Interviewer: The target is an Agrococcus protein containing an antitoxin Xre/MbcA/ParS-like toxin-binding domain, and the binder is a 72-residue helical minibinder.

Target sequence: MRDKSLRLTVAFRESELPIIEQAAHRLGMSVSDYASYALSRMATQELGHGARAADLNSERYPSRRSLRPVRERALMPMPEVVRQLREFLGPQLLSLTVDASVDQIKSWAREDTQPQGDHERRLREAHEVWQLVVSVESSKTTRAWWMSMKDGLDDLSPAEAIAKDQAAAVMSVARDFLEAG

Starting binder: MTREERRTRLFATLIRLYVRENVGEYDDAESLADAVLEWAEEMGYIDVMGRKPMEELIDIVVEIVLEEEEEA

Here is the predicted structure of the unmutated complex.
């Protein structure tokens, strides 16, 4: 569990909630996480130079020429996601997890090509699962967990389950694992 | 397929990927197999598979890859 963030209570008009929920869903965030992300981004924009495109549905983060630190914290660029996962899982386990060749993974990390579709989703999902487990376990324990068959995944390992687009189940199993430990 | 057989095939896939990336860096099968075992221990795979089954699997996969290199 990350320590300390301040907690704020915010209210929305009832007519705004469906829009906010849809936007959060498109980015793979809870409404709470989306609100925190959006508020931080707006504050950075108020302190920065020039306007940016206000498109929260962009496949890539919007450009800001003068201020970038909050964007980098709020949404990690895909090449960095790939590099972190490759470093921690190793290229062989990552290849299995996202159902892509080791050569594809190298190409993505070097920015020669970009993951799209299922690969992009699996990378984001794997990164989220990994961040959760490694926050309280060693990298070695996390990799062992990643390869171990789980009853809650119909005897799939987390690696296999993510490749089969079952990351929601993997996240649930991950939370159970951390609660027991 | 049994749970043990599935686990073995999964690890054989990982070992094969590692061996093919590293085969040229070692002079013989024994040194390569030792390196693969060290890698498997560092990654945490021994905890999942068990040391003896992992050693046996590594020896098999190394032999297969080296035979493939000779035939190529």
């Amino acid at each position: 569990m990350r320590d300390k963030s301040l907690r704020l209570t915010v209210a929305f008009r009832e007519s705004e909630l469906p829009i906010i929920e849809q936007a959060a869903h498109r980015l793979g965030m809870s409404v709470s996480d989306y609100a925190s992300y959006a508020l931080s981004r707006m504050a950075t924009q108020e302190l920065g130079h020039g306007a940016r495109a206000a498109d929260l549905n962009s496949e890539r983060y919007p450009s800001r020429r003068s201020l970038r630190p909050v964007r980098e914290r709020a949404l990690m660029p895909m090449p960095e996601v790939v590099r972190q996962l490759r470093e921690f899982l190793g290229p062989q386990l990552l290849s299995l997890t996202v159902d892509a060749s080791v050569d594809q993974i190298k190409s993505w990390a070097r920015e020669d090509t970009q993951p799209q579709g299922d690969h992009e989703r699996r990378l984001r999902e794997a990164h989220e699962v990994w961040q959760l487990v490694v926050s309280v376990e060693s990298s070695k324990t996390t990799r062992a967990w990643w390869m171990s068959m789980k009853d809650g995944l119909d005897d799939l390992s987390p690696a296999e389950a993510i490749a089969k687009d079952q990351a929601a189940a993997v996240m649930s199993v991950a939370r159970d694992f951390l609660e027991a430990g | 397929m049994t749970r043990e057989e599935r686990r073995t095939r999964l690890f054989a896939t990982l070992i094969r990927l590692y061996v093919r990336e590293n085969v040229g860096e070692y002079d013989d099968a024994e040194s390569l197999a030792d390196a693969v075992l060290e890698w498997a221990e560092e990654m945490g795979y021994i905890d999942v598979m068990g040391r003896k089954p992992m050693e046996e699997l590594i020896d098999i996969v190394v032999e297969i890859v080296l035979e493939e290199e000779e035939e190529a």

Where do they meet?

Designer: The target offers helical surfaces around Gln92, Leu96 and Lys140 to Met147, then a loop carrying Met149, Asp151 and Asp155. All structures and binding outcomes here are computational estimates, not measurements.

Interviewer: Each step is compared with the parent, the best design so far. What's the predicted verdict on D47Y?

Designer: Unfavorable: weaker predicted binding. Binder Asp47, in helix 3, only grazes target Lys140. Tyrosine rests against target Ala144 instead, and new hydrogen bonds appear elsewhere, but binder Leu10 and Phe11 lose contact with target Glu160 and Met147 respectively. The ring may disturb the wider fit, so the parent stays.

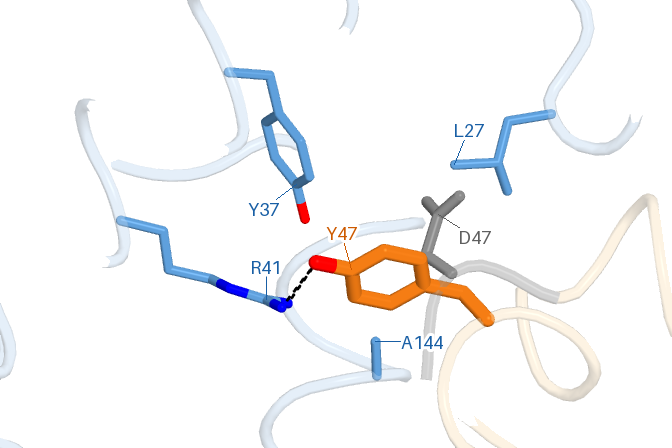
D47Y near target Leu27, Tyr37, Arg41 and Ala144, with the old side chain gray, the new one orange and target residues blue. The close-ups each come from a single predicted structure, whose polar contacts are dashed; some don't hold up in repeat predictions, and the text doesn't count them.

Interviewer: Could M43L give a tighter hold?

Designer: No, the predicted hold is looser. At the end of helix 2, leucine keeps methionine's packing and backbone hydrogen bond with target Arg143. However, neighboring binder Glu41 and Glu42 lose their backbone bonds to target Lys140 and Arg143. Flexible, unbranched methionine may seat this helix end better, and it remains.

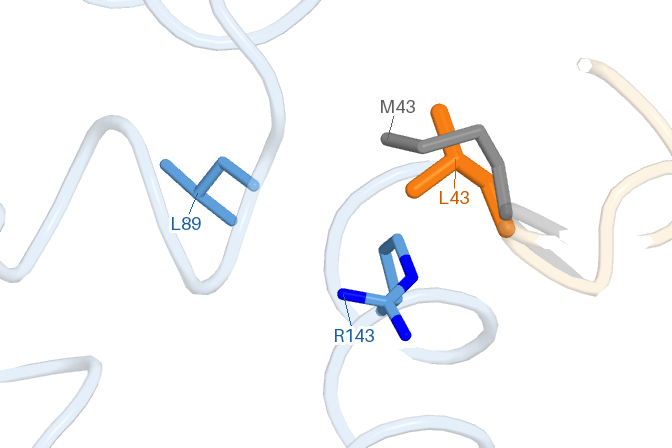
M43L beside target Leu89 and Arg143.

Interviewer: Does G44D make the binder stickier?

Designer: No, it is modelled as about equally sticky. This loop glycine scarcely reaches the target, whereas aspartate forms salt bridges with target Lys140 and Arg143. Meanwhile, binder Arg6 loses its bridge to target Glu160, and Leu14 its contact with target Met147. Gains and losses may cancel, and the parent is unchanged.

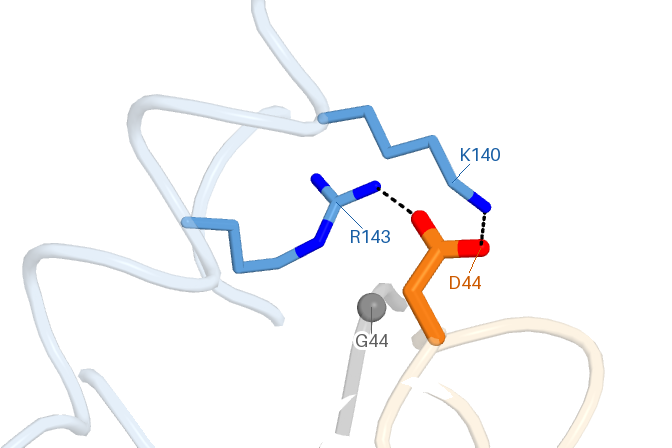
G44D with target Lys140 and Arg143.

Interviewer: Does R7V/E41D bind less well than the parent, or at least as well?

Designer: Less well, by prediction. Valine in helix 1 still touches target Met149, as arginine does, and aspartate in helix 2 keeps the backbone bond to target Lys140. The contacts don't explain the decline, and neither substitution is kept.

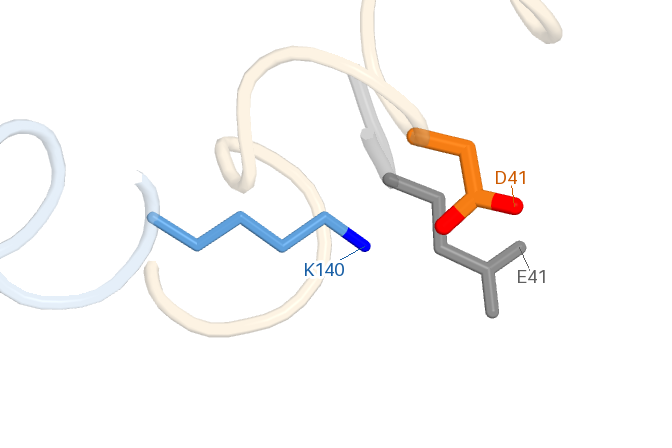
E41D beside target Lys140.

Interviewer: Is the L10R/L14Y version a better binder?

Designer: No, it is predicted to be far poorer, with no reliable bound arrangement. In the parent, both helix 1 leucines lie against target Leu96 and Met147, and Leu14 also meets Gln92 and Leu93. A charge and a bulky polar ring probably suit this greasy patch badly, though their effects aren't separated. The leucines stay.

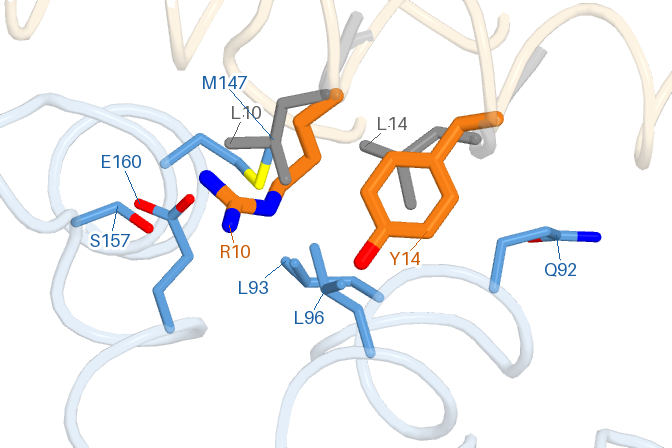
L10R/L14Y overlaid on the parent's pose, near target Gln92, Leu93, Leu96, Met147 and Glu160.

Interviewer: What's the verdict on R3K?

Designer: Indifferent: no real change in predicted binding. Early in helix 1, lysine reproduces arginine's contact with target Met149 and its salt bridges to Asp151 and Asp155, although binder Arg6 loses its bridge to target Glu160. Either positive side chain seems adequate here. The parent keeps Arg3.

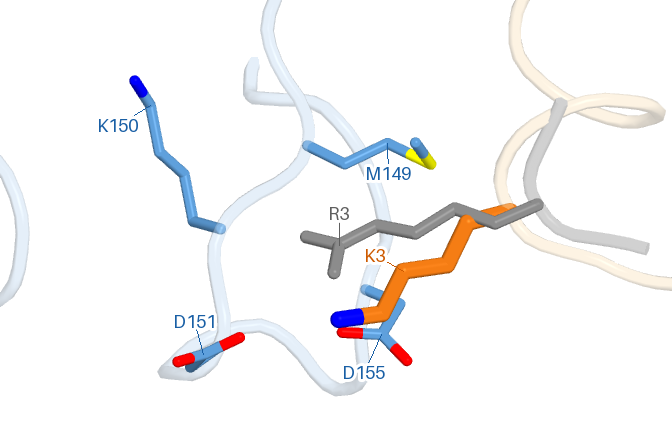
R3K with target Met149, Asp151 and Asp155.

Interviewer: Could L10I/M43F tighten the hold?

Designer: No, the computed hold is much looser, and the binder shifts position. Isoleucine retains target Glu160 but loses leucine's contacts with Leu96 and Met147. Phenylalanine keeps the backbone bond to target Arg143 while moving its packing to Leu89 and Gly90. Both remain hydrophobic, so shape probably matters at one position or both. The pair is dropped.

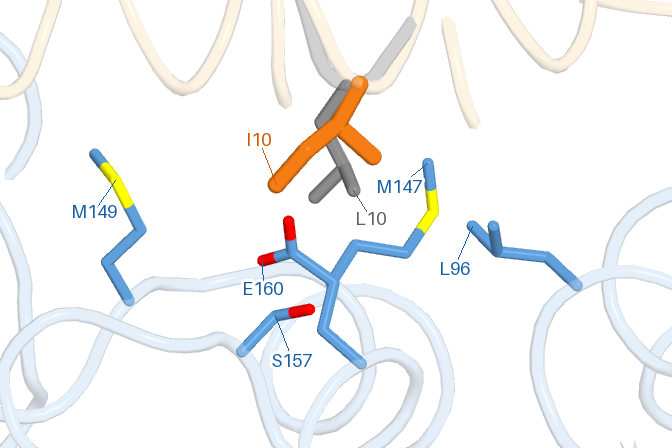
L10I near target Leu96, Met147, Met149 and Glu160.

Interviewer: Does R3K/L14Y make it stickier?

Designer: No, it is predicted to be far less sticky, and the model finds no dependable placement for it. Because R3K alone makes little difference, suspicion falls on Tyr14. Its ring may not fit where leucine nestles among target Gln92, Leu93, Leu96 and Met147. The parent stands.

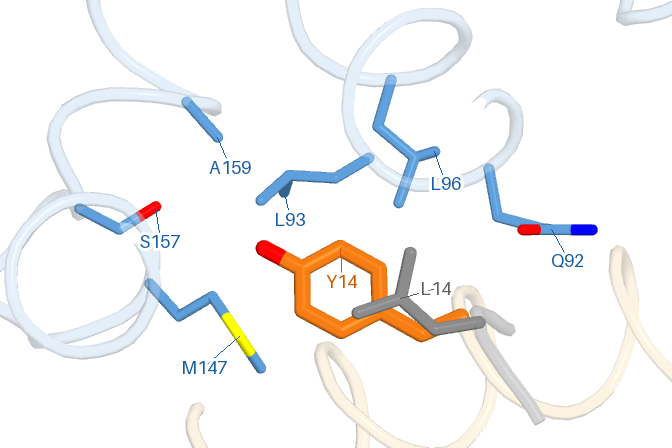
L14Y among target Gln92, Leu93, Leu96 and Met147.

Interviewer: Does R6L/E41D bind less well, or hold its own?

Designer: It is expected to bind far less well. Binder Arg6, in helix 1, touches target Met149, hydrogen-bonds to the Asp155 backbone and pairs with Glu160. Leucine preserves only the Met149 contact. Binder Asp41 also lacks the parent's backbone bond to target Lys140. Either loss could contribute, and neither substitution goes forward.

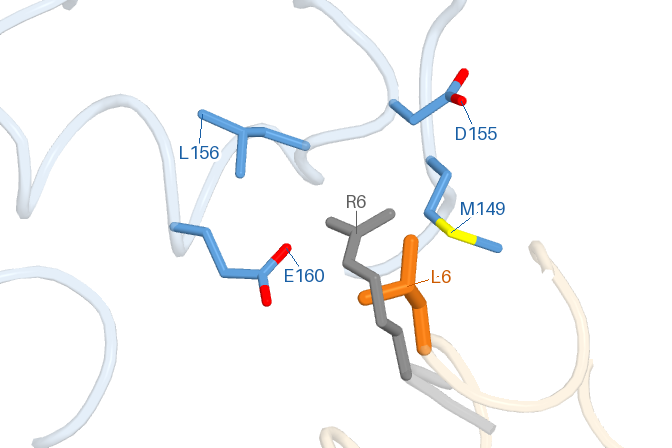
R6L near target Met149, Asp155 and Glu160.

Interviewer: Is R3K/M43L a better binder than the parent?

Designer: No, a poorer one in the predictions. Leu43 still engages target Arg143, but binder Glu41 and Glu42 lose their backbone bonds, just as with M43L alone. This time Lys3 also lacks arginine's salt bridges and only brushes target Met149. M43L could account for the decline, and the parent remains.

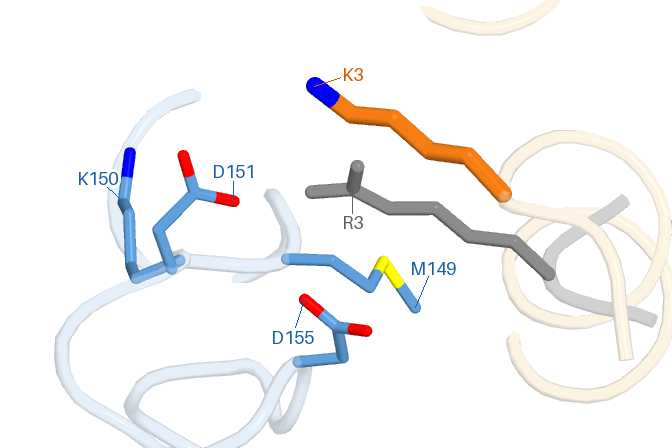
R3K beside target Met149, Asp151 and Asp155.

Interviewer: What's the verdict on R6M/L17F?

Designer: Strongly unfavorable: predicted binding is much weaker, and no trustworthy complex emerges. Methionine cannot supply Arg6's charge beside target Asp155 and Glu160. Farther along helix 1, phenylalanine adds bulk where Leu17 meets target Gln92. Either might be responsible, and both are discarded.

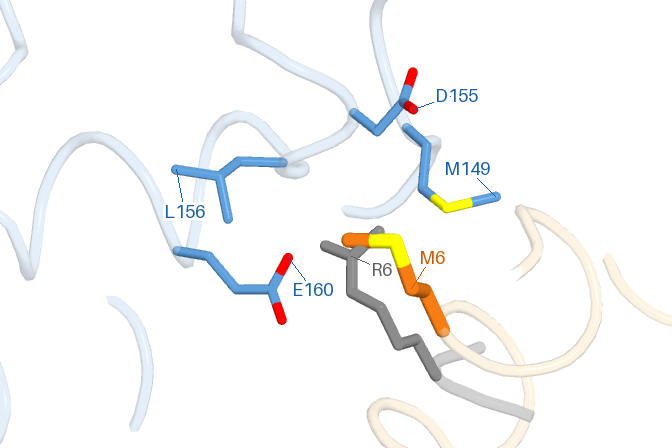
R6M near target Met149, Asp155 and Glu160.

Interviewer: Could W39Y give a tighter hold?

Designer: Yes, the predicted hold is tighter. In helix 2, tryptophan makes only glancing contact with target Gln92. Tyrosine sits against it and forms a hydrogen bond, plausibly because its smaller ring and hydroxyl suit the exposed amide. Binder Asp47 also gains a salt bridge to target Lys140. Some contacts disappear, including binder Arg6's bridge to target Glu160 and Glu41's backbone bond, so those appear dispensable. This becomes the parent.

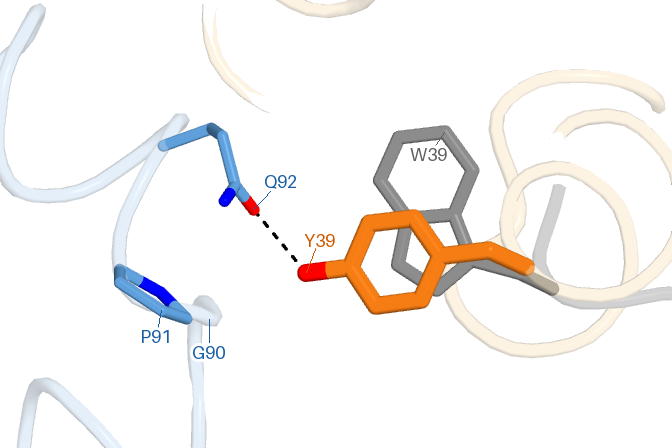
W39Y with target Gly90, Pro91 and Gln92.

Interviewer: Does R6K/R7Q make that parent stickier?

Designer: Yes, it is computed to be stickier. Lys6 preserves the positive charge and the contacts with target Met149 and Asp155. Gln7 still touches Met149 and adds hydrogen bonds to the backbone of target Met147 and Met149, a job well suited to an amide. Binder Leu10 trades target Met147 for Met149, and Met43 gains target Leu89. The new bonds are an appealing explanation, but neither substitution appears alone. Both join Tyr39 in the new parent.

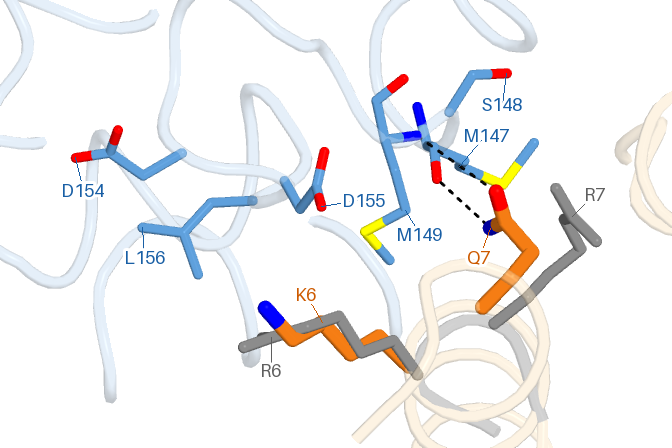
R6K/R7Q alongside target Met147, Ser148, Met149 and Asp155.

Interviewer: Does V62S bind less well, or at least as well?

Designer: Less well, according to the model. Neither valine nor serine at this helix 4 position has a consistent target contact, so the interface offers no explanation. A small polar residue might weaken the binder's own helical packing. Val62 stays.

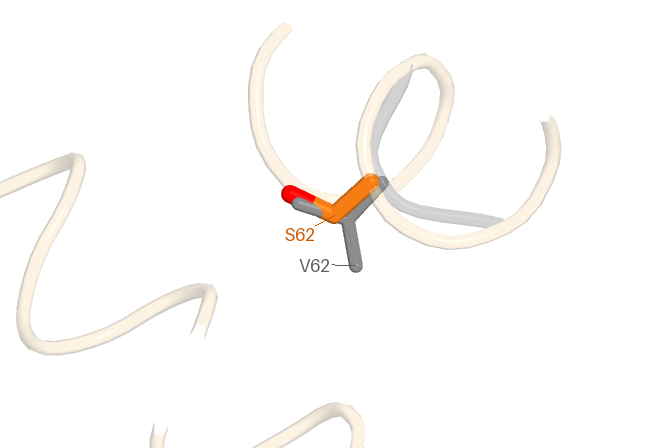
V62S, with no target residue close enough to be drawn.

Interviewer: Is the R3F/L17A version a better binder?

Designer: No, it is modelled as poorer. Phe3 still touches target Met149 but gives up the salt bridges to Asp151 and Asp155, although binder Lys6 now pairs with Asp155. Ala17 still meets target Gln92, with less side chain to offer. Lost charge or lost bulk could matter, and the parent is retained.

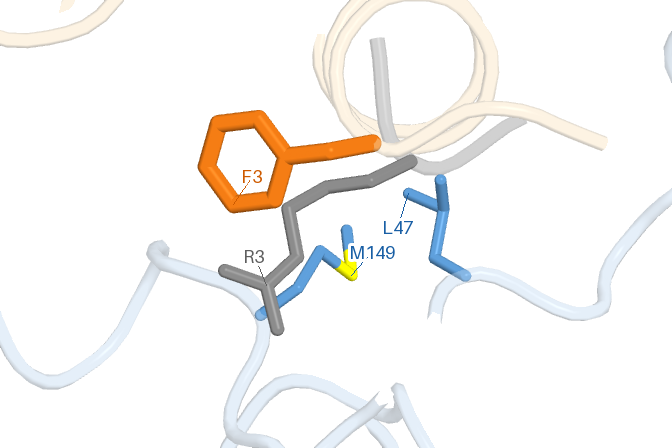
R3F near target Leu47 and Met149.

Interviewer: What's the verdict on F11V/L17E?

Designer: Very unfavorable, with much weaker predicted binding. In helix 1, valine loses Phe11's steady contact with target Met147, and glutamate hardly reaches target Gln92, where leucine rests. Binder Met43 also loses target Leu89. Reduced hydrophobic coverage is a likely cause, though the blame can't be divided. Neither substitution is adopted.

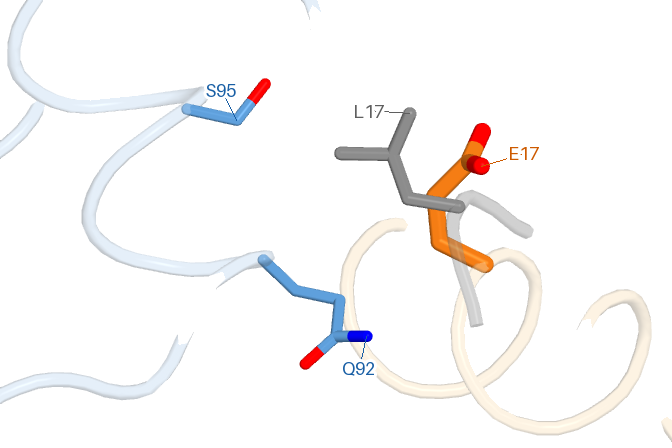
L17E beside target Gln92 and Ser95.

Interviewer: Could L17A/Y18K tighten the hold?

Designer: No, the expected hold is looser. Both helix 1 positions still touch target Gln92, and binder Glu21 even gains a hydrogen bond to it while escaping the like charge of target Asp103. The contacts don't account for the result, though alanine and lysine may enclose Gln92 less snugly than leucine and tyrosine. The parent stays.

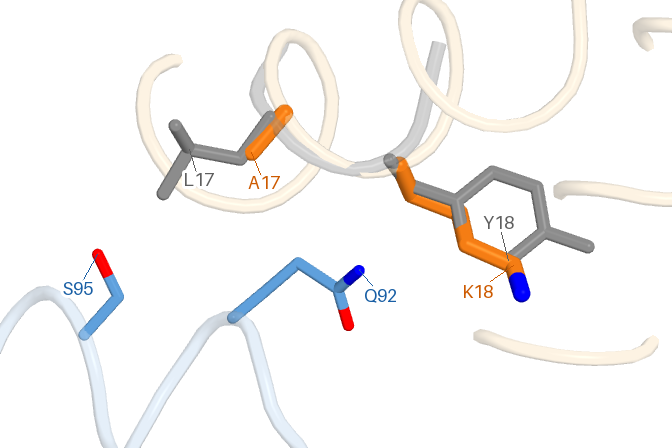
L17A/Y18K with target Gln92 and Ser95.

Interviewer: Which design is best overall?

Designer: The one carrying R6K/R7Q/W39Y. It is predicted to bind far better than the start, and its interface is modelled with confidence.

Final binder: MTREEKQTRLFATLIRLYVRENVGEYDDAESLADAVLEYAEEMGYIDVMGRKPMEELIDIVVEIVLEEEEEA

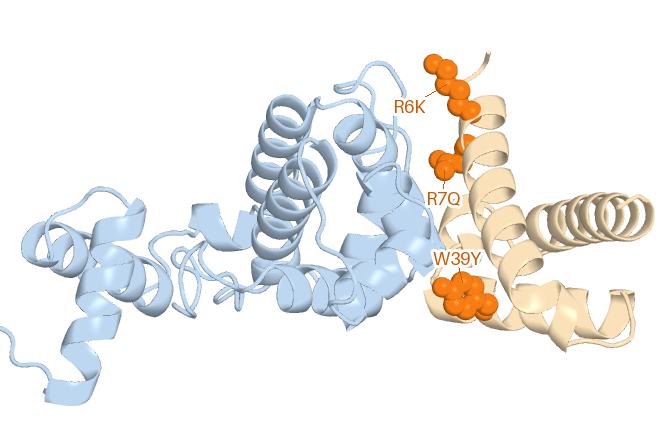
The final complex, with the target pale blue, the binder pale orange and side chains that differ from the start as orange spheres.

Interviewer: So what does this target want from a binder?

Designer: The predictions favor a hydrophobic face on helix 1, with binder Leu10, Phe11 and Leu14 covering target Leu93, Leu96, Met147 and Met149. Toward the target's acidic loop, they favor positive side chains at binder positions 3 and 6, with Gln7 bonding to the target backbone. Around target Gln92, they favor binder Leu17, Tyr18 and the hydrogen-bonding Tyr39. Binder Met43 suits target Leu89 and Arg143, while Asp47 and Glu21 pair with target Lys140 and Lys106 respectively.

They disfavor tyrosine at binder position 47, leucine at 43 and serine at 62, even though that last position is off the interface. Paired substitutions also argue, less directly, against reshaping the central leucines, shrinking Phe11 or Leu17, or removing the positive charge at 3 or 6. An added salt bridge alone does not guarantee stronger predicted binding.